How does a small helical protein grip a surface where greasy rings sit among charges of both signs? This site on the late promoter transcription accessory protein combines a helix bearing aromatic and acidic side chains with a loop bearing prolines and charged groups. A binder must cover the nonpolar parts without leaving a charge stranded away from water.

Target sequence: MRYQDVVIERLRQGLASVDHGIAQTFVDECSSPASSLYEFSDRVNRHFAGLLQTCGVKPQPRDFEVPEDNDAIPYWIEDLENRVHPVLKSTRGKKDGTESTAA

Starting minibinder, 92 residues: MLDIIMKKNSKLKFALMKAQHENASVAEVEILKQEALALQKQFDSFVKSAQEASPEYVERNKEHIEAIRNLQKHIMKLVKKVMKEAKAREAQ

All structures here are computed, and every statement about binding is a prediction drawn from a modeled interface, not a measurement. Substitutions are always in the binder, and each round is compared with the parent sequence, the best design up to that point.

## Round 1: position 6

What does Met6Phe do in helix 1?

Computed binding goes up sharply. The methionine has no steady partner, whereas phenylalanine packs against target Arg62. A flat aromatic ring suits arginine's broad, positively charged end, which plausibly explains the gain. Phe6 joins the parent sequence.

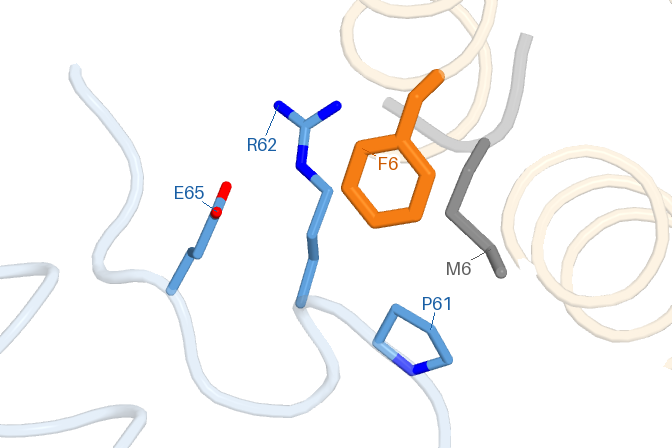
Met6Phe near target Pro61, Arg62 and Glu65, with the old side chain gray, the new one orange and target residues blue. Only one of the repeated predictions is pictured each time, with dashes for its possible hydrogen bonds; the discussion ignores those that don't recur across predictions.

## Round 2: positions 6 and 17

How do Phe6Asp and Met17Val fare together?

Computed binding goes down steeply, and both are discarded. In the parent, Phe6 rests on target Arg62, while Met17, further along helix 1, lies across target Tyr75, Glu78 and Asp79. Shorter side chains may give up that packing, but the variant cannot be placed reliably on the target.

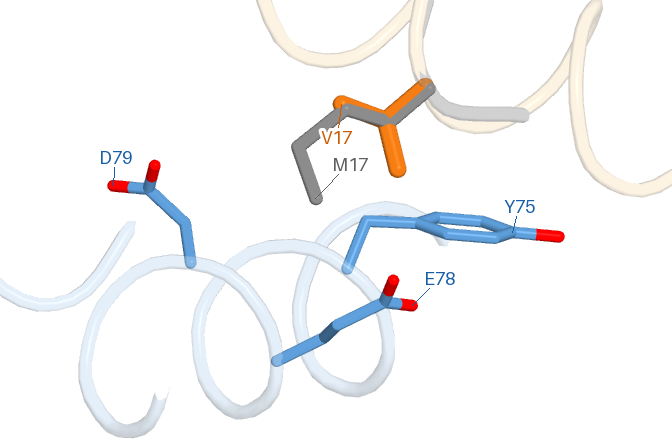
Met17Val overlaid on the parent's pose, beside target Tyr75, Glu78 and Asp79.

## Round 3: positions 6 and 66

What follows from Phe6Gly with Glu66Ala?

Computed binding falls a long way, so the parent stands. No dependable complex emerges. Glycine removes the ring that meets target Arg62 and can loosen a helix, making it the likelier cause, since Glu66 in helix 3 only grazes target Gln60.

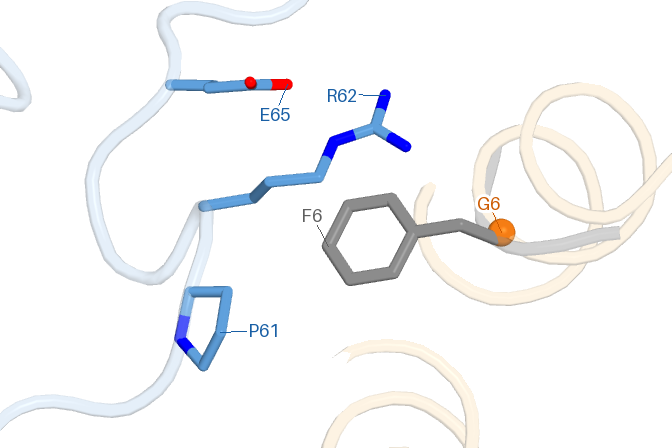
Phe6Gly overlaid on the parent's pose, near target Pro61, Arg62 and Glu65.

## Round 4: positions 6 and 21

What happens with Phe6Glu and His21Arg?

Computed binding goes far down, and neither is kept. The pair replaces the ring on target Arg62 and a helix 1 histidine that leans on target Tyr75 and hydrogen-bonds to target Glu78. Both new charges look complementary, yet the binder's position becomes uncertain. Ring shape may matter more than charge here.

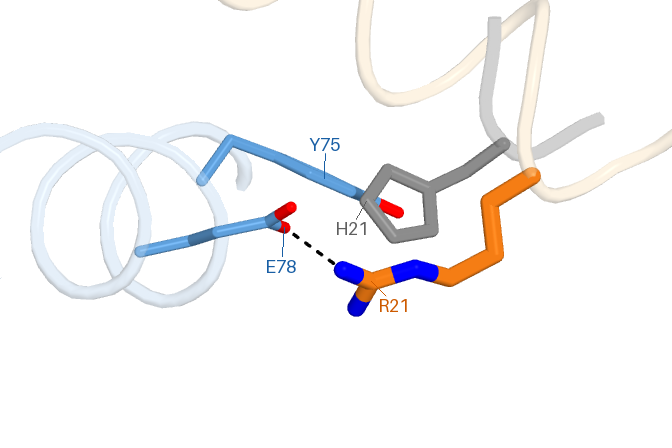
His21Arg beside target Tyr75 and Glu78.

## Round 5: positions 3 and 63

How does the design respond to Asp3Trp and Glu63Ile?

Computed binding drops heavily, leaving the parent in place. Asp3 in helix 1 forms a salt bridge with target Arg62, and Glu63 in helix 3 forms one with target Lys58. Hydrophobic replacements cannot pair with those charges, a possible cause, although their actual contacts are unresolved.

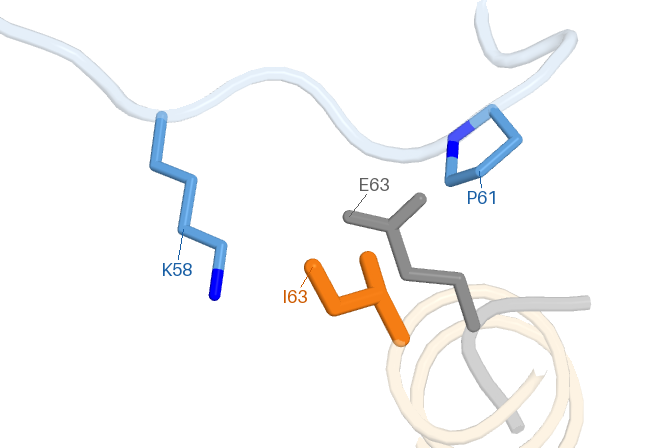
Glu63Ile near target Lys58 and Pro61.

## Round 6: positions 21 and 66

What comes of His21Trp plus Glu66Gln?

Computed binding goes down sharply, and the pair is dropped. Without a trustworthy pose, the explanation is tentative. Tryptophan may be too bulky to reproduce histidine's fit against target Tyr75 and its hydrogen bond to target Glu78, while Glu66 has only a faint contact with target Gln60 to lose.

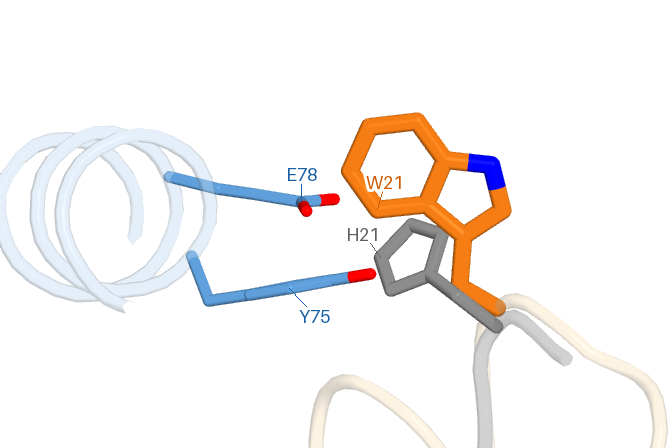
His21Trp beside target Tyr75 and Glu78.

## Round 7: positions 6 and 14

What if the reversion Phe6Met accompanies Phe14Tyr?

Computed binding goes down, so the parent remains. Methionine merely brushes target Pro61 instead of packing on target Arg62. In the middle of helix 1, Tyr14 keeps phenylalanine's contacts with target Pro67, Ala72, Tyr75 and Trp76. The missing Phe6 ring is thus the likelier cause, even though binder Lys7 no longer sits near the similarly charged target Arg62.

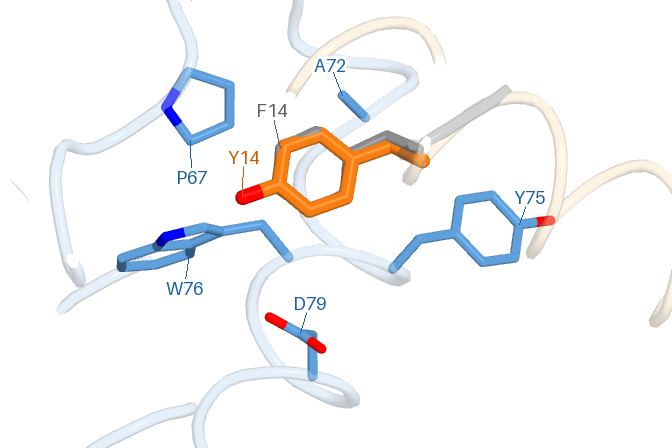
Phe14Tyr among target Pro67, Ala72, Tyr75, Trp76 and Asp79.

## Round 8: positions 7 and 63

Where do Lys7Glu and Glu63Ala lead?

Computed binding goes down by a wide margin, and neither carries forward. Lys7 in helix 1 lies near the positive target Arg62 but also pairs with target Glu68. Glutamate loses that bridge and scarcely reaches the arginine. Ala63 gives up the bridge to target Lys58 and only skims target Gln60 and Pro61. Either lost pairing could contribute.

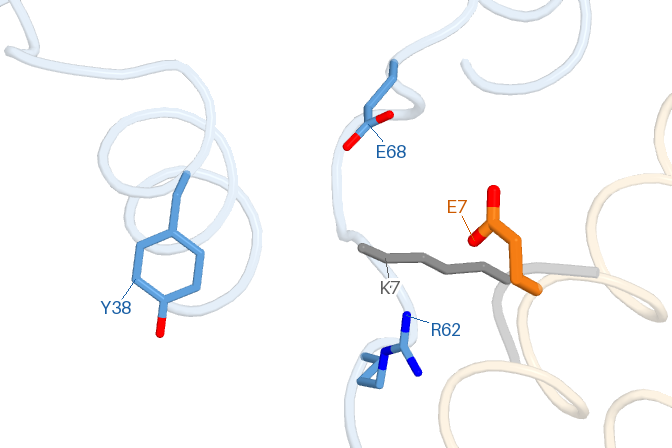
Lys7Glu near target Tyr38, Arg62 and Glu68.

## Round 9: positions 14 and 17

What is the effect of Phe14Ala with Met17Asp?

Computed binding plunges, and the parent is retained. The variant has no reliable placement, but chemistry suggests reasons. Alanine cannot fill the space among target Pro67, Ala72, Tyr75 and Trp76, and aspartate would put negative charge where methionine meets target Glu78 and Asp79.

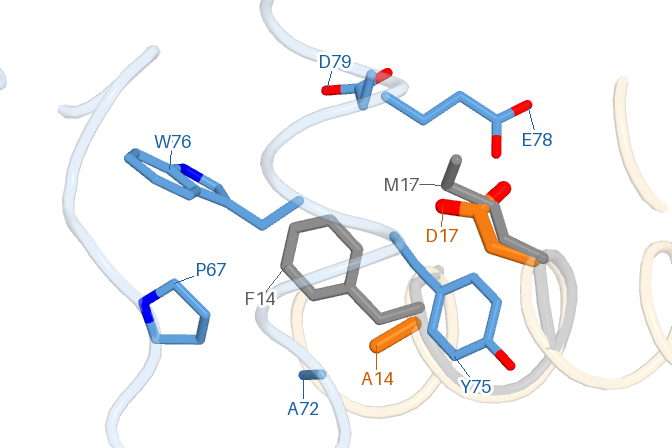
Phe14Ala and Met17Asp overlaid on the parent's pose, with target Pro67, Ala72, Tyr75, Trp76, Glu78 and Asp79.

## Round 10: position 64

What does His64Arg do in helix 3?

It sends computed binding far down and is rejected. Histidine packs against target Arg62 and hydrogen-bonds to it, whereas arginine sets positive charge beside positive charge. Repulsion is the natural inference. The hydrogen bond from binder His21 to target Glu78 also disappears, suggesting a wider disturbance.

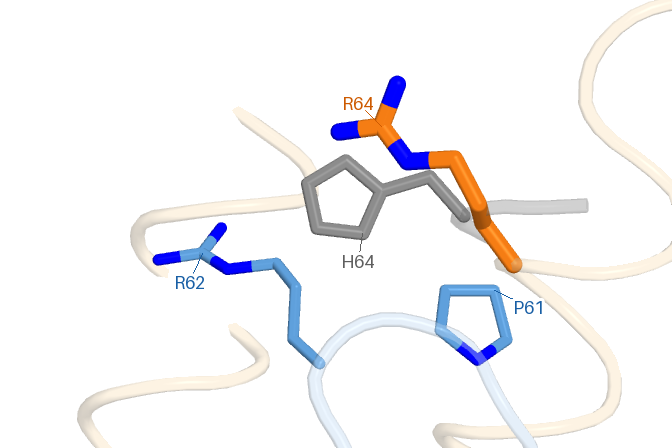
His64Arg beside target Pro61 and Arg62.

## Round 11: positions 14 and 17

How does Phe14Tyr fare alongside Met17Phe?

Computed binding goes down steeply, and the parent stays. The new contacts cannot be assigned with confidence. Since Tyr14 preserves its packing in round 7, suspicion falls on Phe17, whose rigid ring may not follow target Tyr75, Glu78 and Asp79 as flexible methionine does.

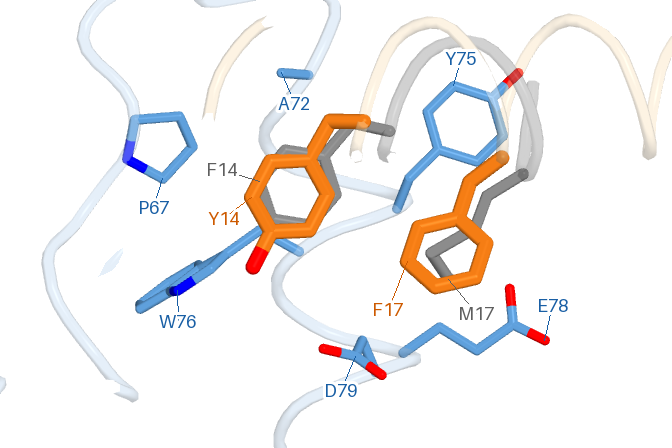
Phe14Tyr and Met17Phe with target Pro67, Ala72, Tyr75, Trp76, Glu78 and Asp79.

## Round 12: positions 14 and 64

And Phe14Tyr alongside His64Glu?

Computed binding goes up, and both enter the parent sequence. Glu64 replaces histidine's hydrogen bond and packing with a salt bridge to target Arg62. Tyr14 keeps the same neighbors, and binder Lys13 gains packing against target Asp79. Charge complementarity would fit both this result and the loss with Arg64, but neither substitution is tested alone, so the credit belongs to the pair.

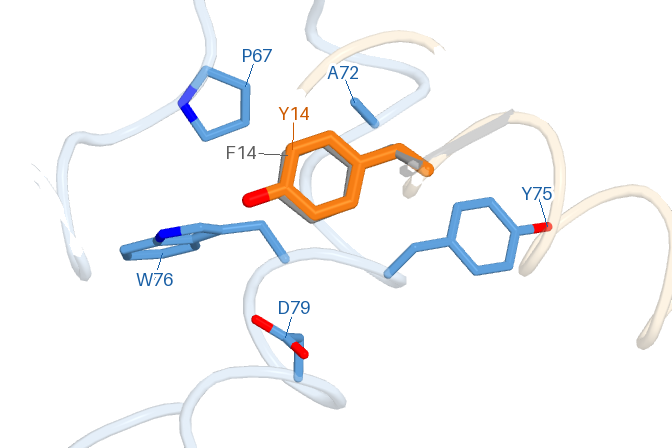
Phe14Tyr among target Pro67, Ala72, Tyr75, Trp76 and Asp79.

## Round 13: position 3

What results from Asp3Glu?

Computed binding goes down sharply, so Asp3 stays. Both acids form a salt bridge with target Arg62. Elsewhere, binder Asn70 gains packing against target Gln60, and binder Lys7 is no longer close to the arginine. These contacts do not explain the loss.

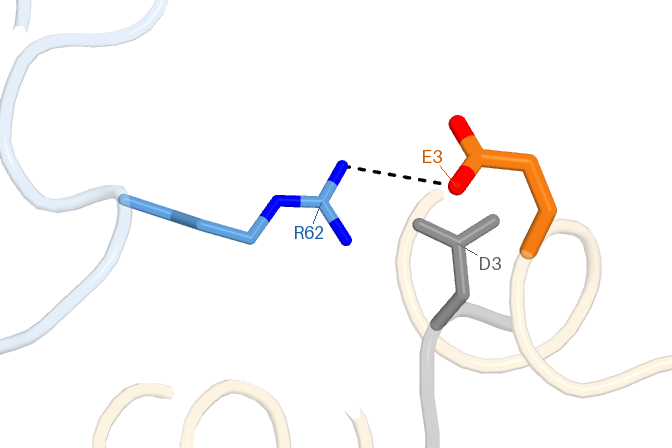
Asp3Glu beside target Arg62.

## Round 14: position 63

What does shortening an acid through Glu63Asp do?

Computed binding is about unchanged, and the parent keeps Glu63. Aspartate loses the salt bridge to target Lys58 and only lightly touches target Gln60 and Pro61. That bridge apparently contributes little, as is common for charge pairs exposed to water.

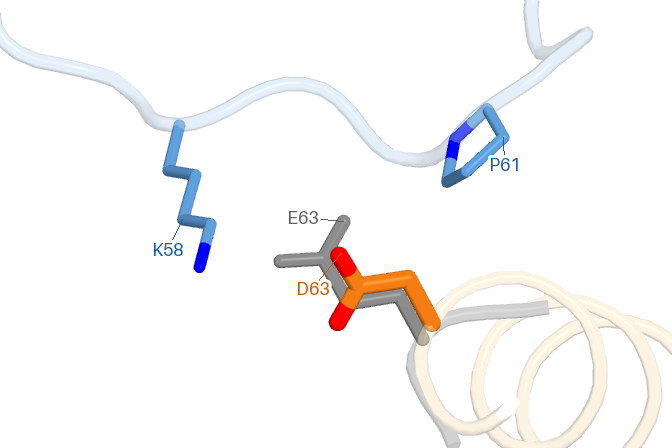
Glu63Asp near target Lys58 and Pro61.

## Round 15: positions 17 and 18

How do Met17Leu and Lys18Trp perform?

Computed binding drops a long way, and both are set aside. In the parent, these helix 1 neighbors share target Tyr75, with Met17 also reaching target Glu78 and Asp79. Branched leucine or bulky tryptophan could spoil that fit, though there is no convincing pose to show which.

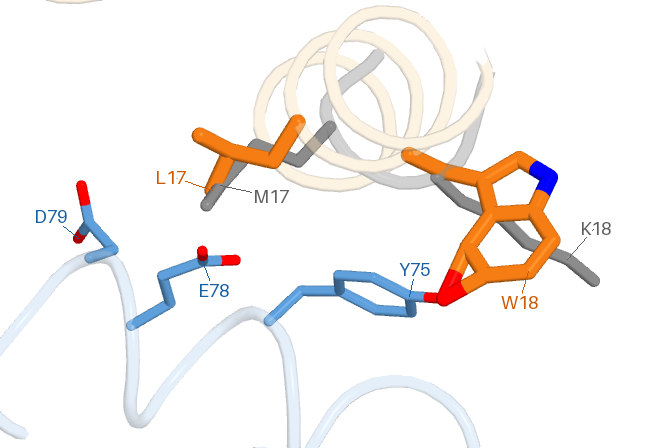
Met17Leu and Lys18Trp beside target Tyr75, Glu78 and Asp79.

## Round 16: positions 2 and 10

What do Leu2Ile and Ser10His do in helix 1?

Computed binding goes up, and both are carried forward. Position 2 has no lasting target contact either way. His10 just reaches target Arg62, where serine has no steady partner, and binder Lys7 no longer crowds that arginine. Reduced repulsion might help, but the same relief accompanies losses in rounds 7 and 13, so the cause remains uncertain.

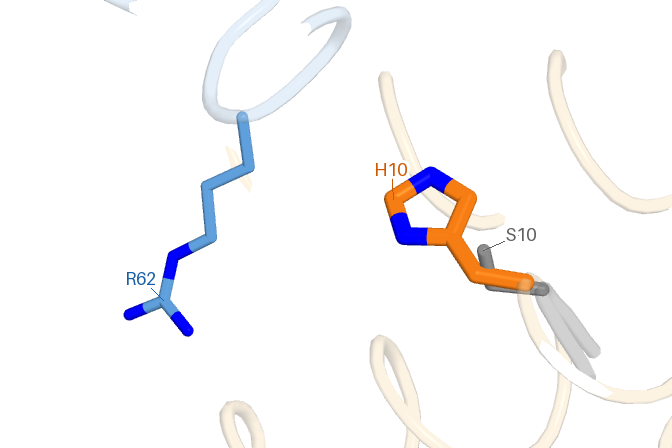
Ser10His near target Arg62.

## Round 17: position 18

What does Lys18Trp do by itself?

Computed binding goes far down, and lysine is retained. Both side chains lie against target Tyr75, but the variant loses the hydrogen bond between binder Asn70 and target Gln60. The large ring may shift the binder, and it also removes positive charge near an acidic target helix.

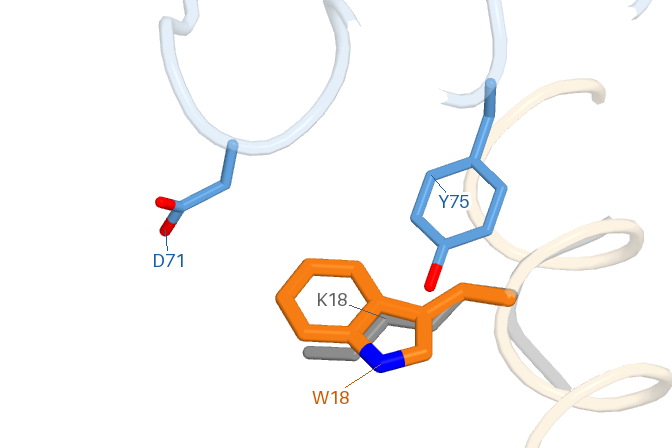
Lys18Trp near target Asp71 and Tyr75.

## Round 18: position 63

What about Glu63Ala alone?

Computed binding holds roughly level, and the parent is unchanged. In this parent, Glu63 only grazes target Pro61, and alanine does the same. This points toward Lys7Glu as the main problem in round 8, although that round starts from a different parent.

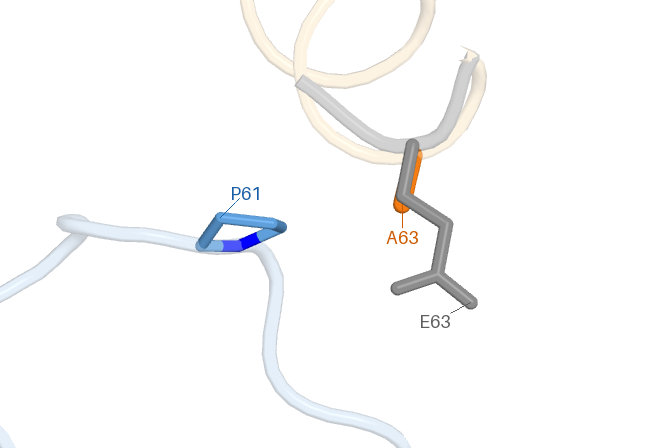
Glu63Ala beside target Pro61.

## Round 19: positions 17 and 70

What follows from Met17Phe with Asn70Thr?

Computed binding goes down heavily, and neither is adopted. Phe17 still meets target Tyr75 and Asp79 but loses target Glu78. In helix 3, threonine forfeits asparagine's hydrogen bond to target Gln60. Either loss may be responsible, and new packing between binder Asp3 and target Arg62 does not compensate.

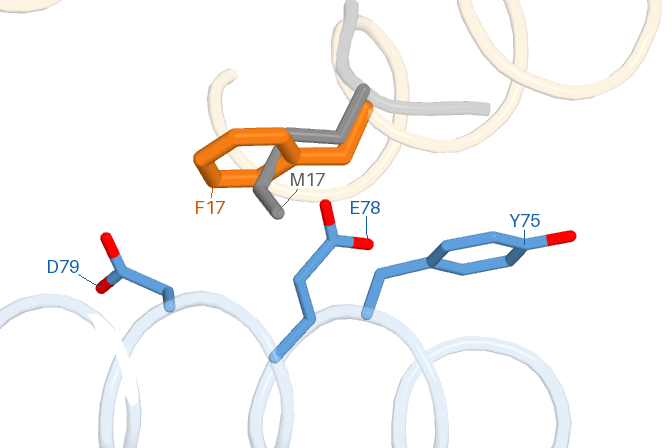
Met17Phe beside target Tyr75, Glu78 and Asp79.

## What the target wants

The best design comes from round 16 and carries Leu2Ile, Met6Phe, Ser10His, Phe14Tyr and His64Glu. Its computed binding is far above that of the start, and its interface is confidently modeled.

Final sequence: MIDIIFKKNHKLKYALMKAQHENASVAEVEILKQEALALQKQFDSFVKSAQEASPEYVERNKEEIEAIRNLQKHIMKLVKKVMKEAKAREAQ

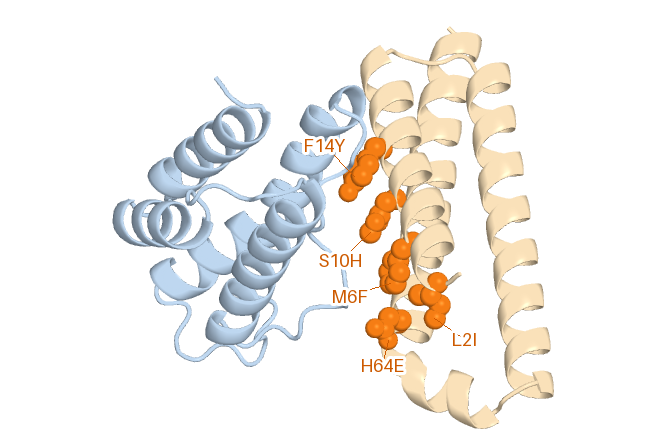
The final complex, with the target pale blue, the binder pale orange and side chains that differ from the start as orange spheres.

At the target's loop, the predictions favor surrounding Arg62 with an aromatic ring at binder position 6, the clearest single gain, and a short acid at position 3. Binder Lys7 pairs with target Glu68, and binder Asn70 hydrogen-bonds to target Gln60. Glutamate is favored at position 64 in company with Tyr14, although in the final model it packs against target Pro61, as binder Ala67 does, and no longer shows its salt bridge.

Along the target's helix, the predictions favor an aromatic ring at binder position 14, flexible methionine at 17, lysine at 18 and histidine at 21, all gathered around target Tyr75. Binder Lys13, never varied, pairs with target Asp79.

Position 63 tolerates aspartate or alanine. The predictions disfavor arginine at 64, glutamate at 3 and tryptophan at 18. Every variant replacing Phe6, Met17 or His21 also lowers computed binding, though each of those carries a second substitution.